# Editing a minibinder against dTTP/UTP pyrophosphatase

A helical tyrosine, flanked in sequence by serine and threonine, marks the site addressed here on dTTP/UTP pyrophosphatase from Gammaproteobacteria. A 63-residue minibinder meets it with its second and third helices. All structures and outcomes are predictions, untested by experiment.

Target sequence: MNAPLILASTSPRRRTLLGQLGIDFTVADAGVDEFQLDGESPGDMTARLAREKAAAVYRRMGPHVRVLGGDTTVSIAEKALGKPRDHRDAVAMLEQLSGATHAVYSAVTLCDDRGCRSLISRTDVTFRELHADEIERYCLSGDPYDKAGGYGIQSGAAGFVTQIEGSYTGVIGLPLWQTHQLIFSLPARS

Starting binder: MTEKMKAAVERFKKQIEAEGAIDLPEALQSLDRILGKAVVSGEDSFTEDELLEIATEVIKELR

Each candidate edits the reference, the best binder so far.

## Val39→Phe

Binder Val39, on helix 2, rests against target Tyr168. The predicted verdict on phenylalanine: stabilizing for binding. Phe39 keeps that contact and adds target Ile153, Ala158, Val161 and Ile164, apparently filling a hydrophobic pocket beyond valine's reach. This becomes the reference.

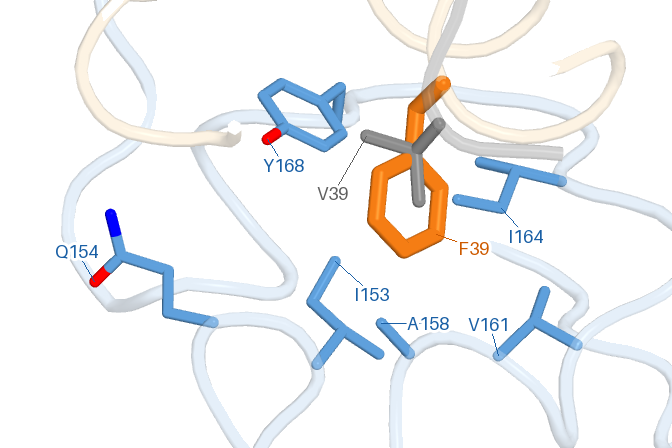
Val39→Phe, with the old side chain gray, the new one orange, and target residues including Ile153, Val161 and Tyr168 blue. Only one of the repeated predictions is pictured each time, with dashes for its possible hydrogen bonds; the discussion ignores those that don't recur across predictions.

## Phe39→Met and Asp49→Glu

Binder Phe39 occupies that pocket, while Asp49 on helix 3 grazes target Gln154. In this variant, predicted recognition is poorer than in the reference. Met39 retains only target Ile153 and Tyr168, and Glu49 finds no lasting partner. A less filled pocket may be responsible, though the edits are not separated. Neither is kept.

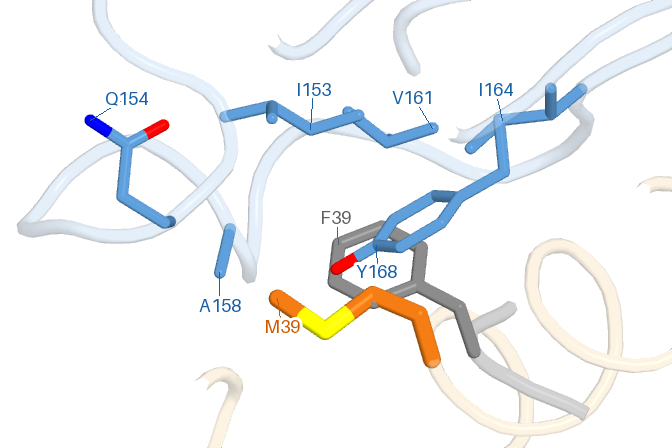
Phe39→Met among target Ile153, Ala158, Val161, Ile164 and Tyr168.

## Asp32→Glu and Arg63→His

Binder Asp32, on helix 2, hydrogen-bonds to target Ser167 and Thr169 and the backbone of Tyr168 and Thr169. The binder's terminal Arg63 bonds to target Leu21's backbone. This variant is predicted to be a far weaker binder than the reference. Glu32 preserves the bonds and adds one to target Leu176's backbone, whereas His63 only brushes Leu21. The lost terminal bond may matter, but the contacts hardly explain so large a drop. The reference stays.

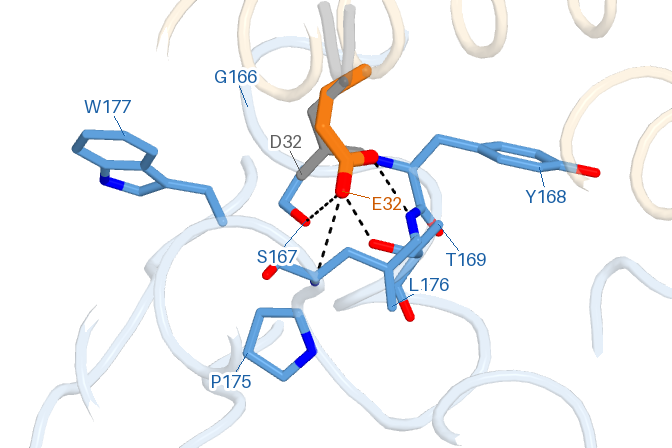
Asp32→Glu beside target Ser167, Tyr168, Thr169 and Leu176.

## Asp32→Tyr and Val40→Asp

Binder Asp32 holds that polar network, and Val40 on helix 2 lies against target strand residues Thr162, Gln163 and Ile164. For this variant, binding is expected to deteriorate. The binder docks differently, with Tyr32 against target Asp86, His87 and Tyr145, and Asp40 unengaged. Plausibly the ring cannot replace the carboxylate, and charge suits the strand poorly. Both edits are dropped.

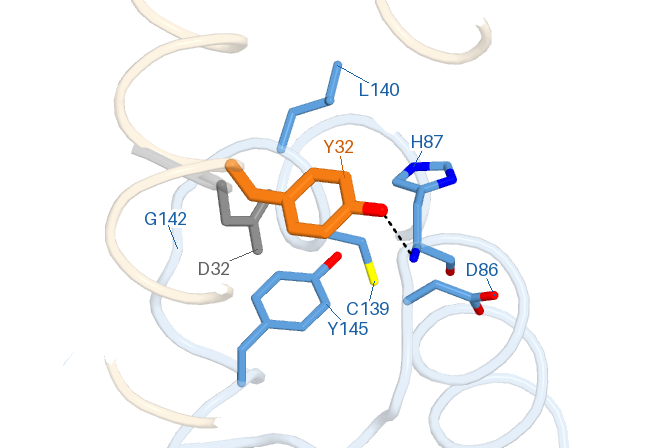
Asp32→Tyr near target Asp86, His87 and Tyr145, with the old binder laid onto the new pose.

## Leu28→Val and Phe39→Lys

Binder Leu28, on helix 2, touches target Trp177 and His180; Phe39 sits in the pocket. After these edits, predicted affinity is far lower. No reliable binding geometry emerges, so contacts offer no explanation, although burying lysine's charge would probably be costly. The reference stands.

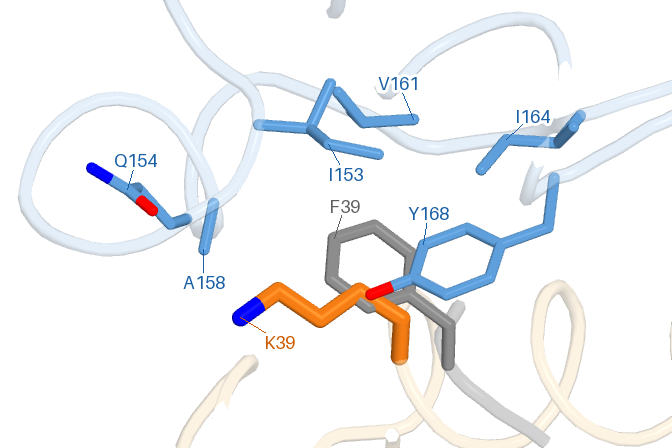
Phe39→Lys with target Ile153, Val161, Ile164 and Tyr168.

## Phe39→Ile and Ala55→His

Binder Phe39 fills the pocket, while Ala55 on helix 3 has no consistent target contact. The computed verdict: strongly destabilizing for binding. Again the binder cannot be placed with confidence. Branched isoleucine may fit worse than a flat ring, or histidine may crowd the interface. Neither edit survives.

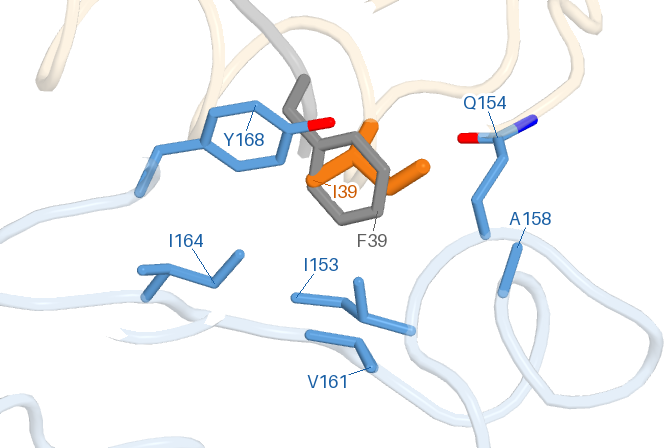
Phe39→Ile with target Ile153, Ala158, Ile164 and Tyr168.

## Val40→Ala and Ser45→Gly

Binder Val40 contacts the target strand, and loop residue Ser45 has no regular partner. In this variant, predicted recognition is improved over the reference. Ala40 keeps target Thr162 and Gln163, Gly45 remains unengaged, and binder Asp32 now also presses against target Tyr168. A smaller side chain or more flexible loop may let helix 2 settle better. Both edits carry forward.

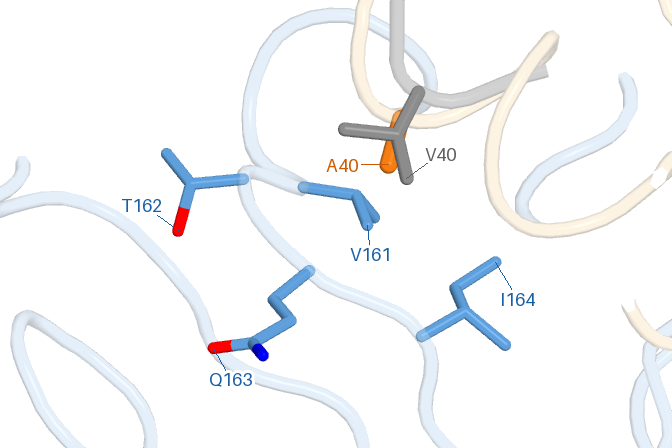
Val40→Ala facing target Thr162, Gln163 and Ile164.

## Gln29→Met, Asp32→Thr and Phe39→Leu

Along binder helix 2, Gln29 touches target Trp177, Asp32 holds the polar network, and Phe39 fills the pocket. This variant is modelled as a much weaker binder than the reference. Its placement is uncertain. Losing both carboxylate and ring is a plausible cause, but no edit can be singled out. All are discarded.

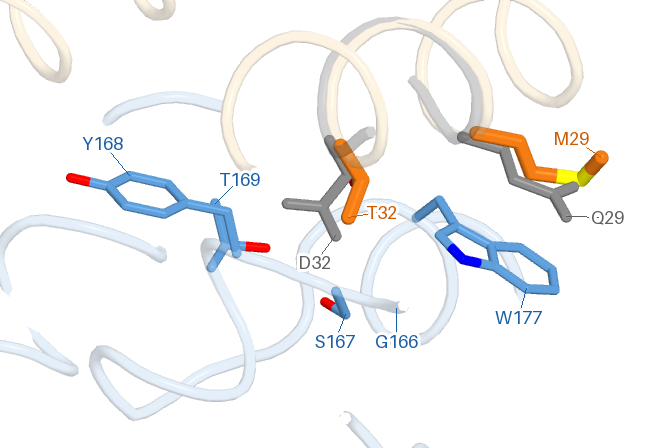
Asp32→Thr and Gln29→Met near target Ser167, Thr169 and Trp177, with the variant laid onto the earlier design's pose.

## Leu28→Ala and Asp49→Arg

Binder Leu28 meets target Trp177 and His180, and in the current reference Asp49 forms a salt bridge with target Arg13. For this variant, binding is expected to deteriorate sharply. Ala28 reaches only Trp177, and Arg49 holds no contact. Reduced packing and a positive charge near Arg13 could both contribute. The reference is unchanged.

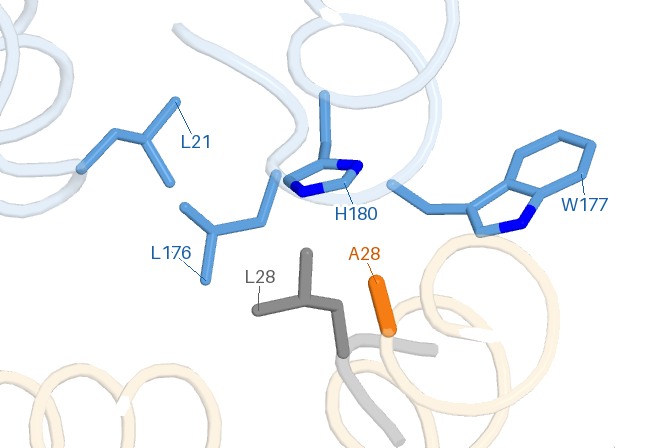
Leu28→Ala beside target Leu21, Leu176, Trp177 and His180.

## Glu48→Met and Thr56→Asp

On binder helix 3, Glu48 forms a salt bridge with target Arg13 and touches Gln154 and Ile172; Thr56 hydrogen-bonds to target Gln20. After these edits, computed affinity is higher. Met48 trades the salt bridge for contact with target Ile153, while Asp56 simply rests against Gln20. Binder Leu28 gains target Leu21, and binder Leu51 gains target Tyr168, so added nonpolar packing may outweigh the lost polar bonds. Both edits enter the reference.

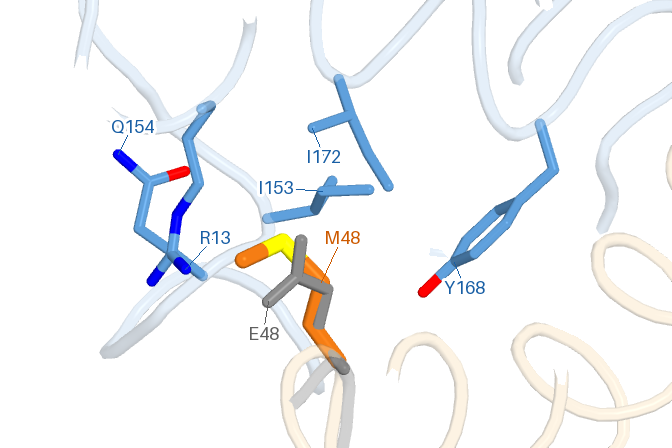
Glu48→Met among target Arg13, Ile153, Gln154 and Ile172.

## Leu28→Ile, Met48→Ala and Ala55→Asn

Binder Leu28 touches target Leu21, Trp177 and His180; Met48 meets target Ile153, Gln154 and Ile172; Ala55 skims target Gln20. The predicted verdict: stabilizing for binding. Ile28 exchanges Leu21 for target Leu176, and Asn55 hydrogen-bonds to Gln20. Ala48 gives up Ile172, but its backbone bonds to target Tyr168, and binder Asp32 gains a backbone-to-backbone bond with that tyrosine. The helices may sit closer, though the credit cannot be divided. All three edits are kept.

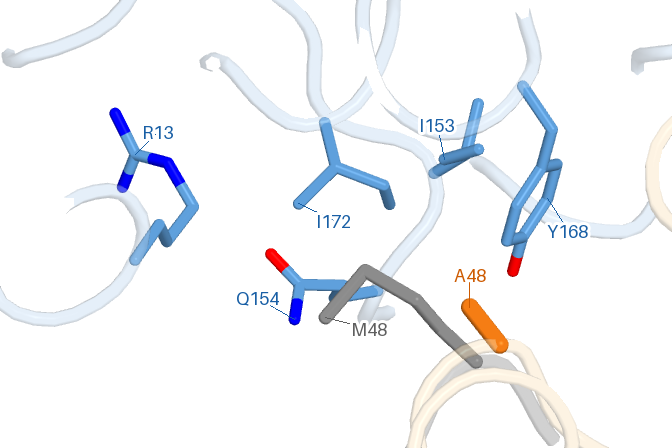
Met48→Ala near target Ile153, Gln154, Tyr168 and Ile172.

## Asp32→Glu

Binder Asp32 grips target Ser167, Tyr168 and Thr169. With glutamate, predicted recognition is about equal to the reference's. Glu32 keeps most of the network, losing packing and the backbone-to-backbone bond with Tyr168 but reaching target Leu176's backbone. Either acid seems to serve, which points toward Arg63→His in the earlier pairing, although the background differs. Asp32 stays.

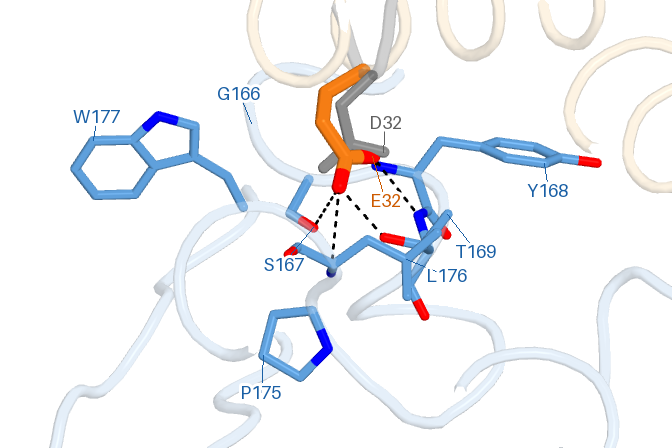
Asp32→Glu with target Ser167, Tyr168, Thr169 and Leu176.

## Gly36→Trp and Asp56→Lys

Binder Gly36, on helix 2, scarcely meets target Ile164 and Tyr168; Asp56 lies against target Gln20. This variant is predicted to bind far more weakly than the reference. Trp36 makes broad contact, including target Ile153, Ile164, Tyr168 and Val171, and Lys56 still touches Gln20. However, binder Asp32 loses its bonds to target Thr169 and its backbone-to-backbone bond with Tyr168. The bulky ring may pry that network apart, though the charge reversal could contribute. Neither edit is retained.

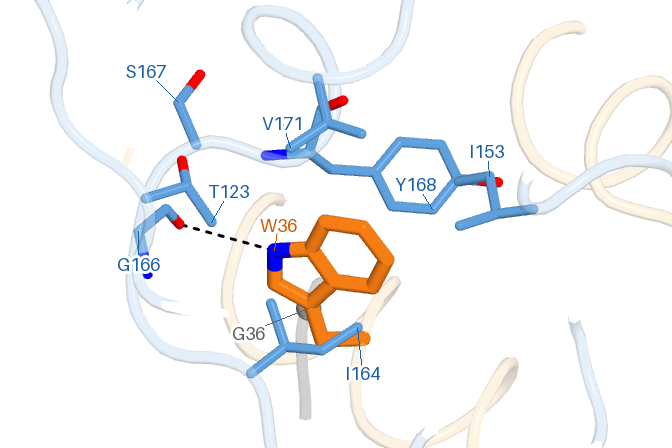
Gly36→Trp among target Ile153, Ile164, Gly166, Tyr168 and Val171.

## Arg63→Lys

Binder Arg63 now hydrogen-bonds to target Gln20's backbone. After this edit, modelled affinity is about the same. Lys63 bonds to the backbone of target Leu21 instead, suggesting that either long, positive donor suffices. Arg63 remains.

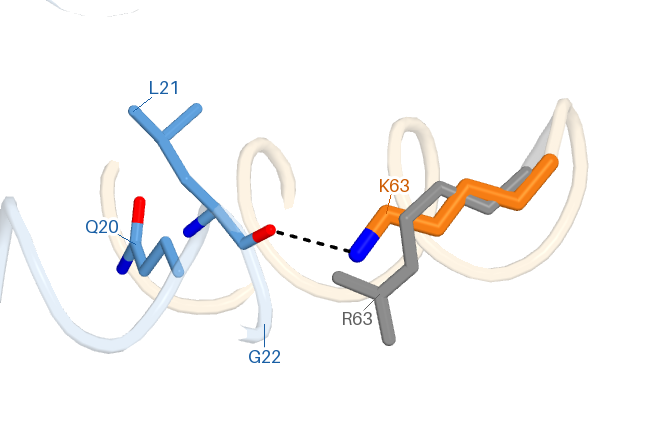
Arg63→Lys beside target Gln20, Leu21 and Gly22.

## Ala40→Tyr, Asn55→Val and Asp56→Ser

Binder Ala40 touches target Gln163, while Asn55 bonds to target Gln20 and Asp56 leans on it. The computed verdict: strongly destabilizing for binding. Tyr40 covers more of the strand, and Ser56 bonds to Gln20 while Val55 only touches it. Yet binder Asp32 loses its backbone-to-backbone bond with target Tyr168, and binder Ala48 leaves target Ile153. Bulk at position 40 may unseat the binder, but this candidate does not isolate it. The reference holds.

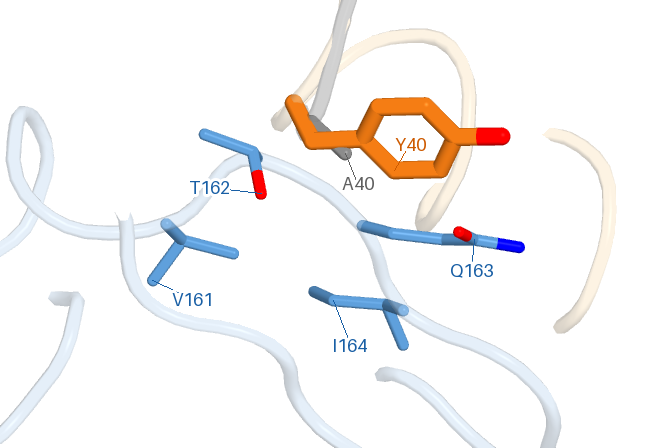
Ala40→Tyr facing target Thr162, Gln163 and Ile164.

## The final design and what the target wants

The best design carries Leu28→Ile, Val39→Phe, Val40→Ala, Ser45→Gly, Glu48→Ala, Ala55→Asn and Thr56→Asp. It is predicted to bind far better than the start, with a confidently modelled interface.

Final binder: MTEKMKAAVERFKKQIEAEGAIDLPEAIQSLDRILGKAFASGEDGFTADELLEINDEVIKELR

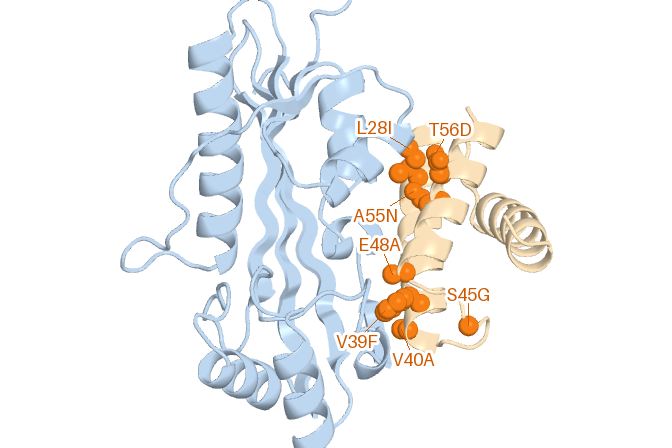
The final complex, with the target pale blue, the binder pale orange, and side chains that differ from the start as orange spheres.

The predictions favor two anchors around target Tyr168: phenylalanine at binder position 39 for the hydrophobic pocket, and aspartate or glutamate at 32 for target Ser167, Thr169 and the nearby backbone. Arginine or lysine at binder position 63 supplies a peripheral hydrogen bond.

With less certainty, because these edits come in groups, they favor isoleucine or leucine at binder position 28 against target Trp177 and His180, small residues at 36, 40 and 48, aspartate at 49, and asparagine at 55 facing target Gln20. They disfavor designs that give up the binder's ring at 39 or acid at 32, shrink 28, put positive charge at 39, 49 or 56, or add bulk at 36 or 40, where extra contacts come with a loosened Asp32 network.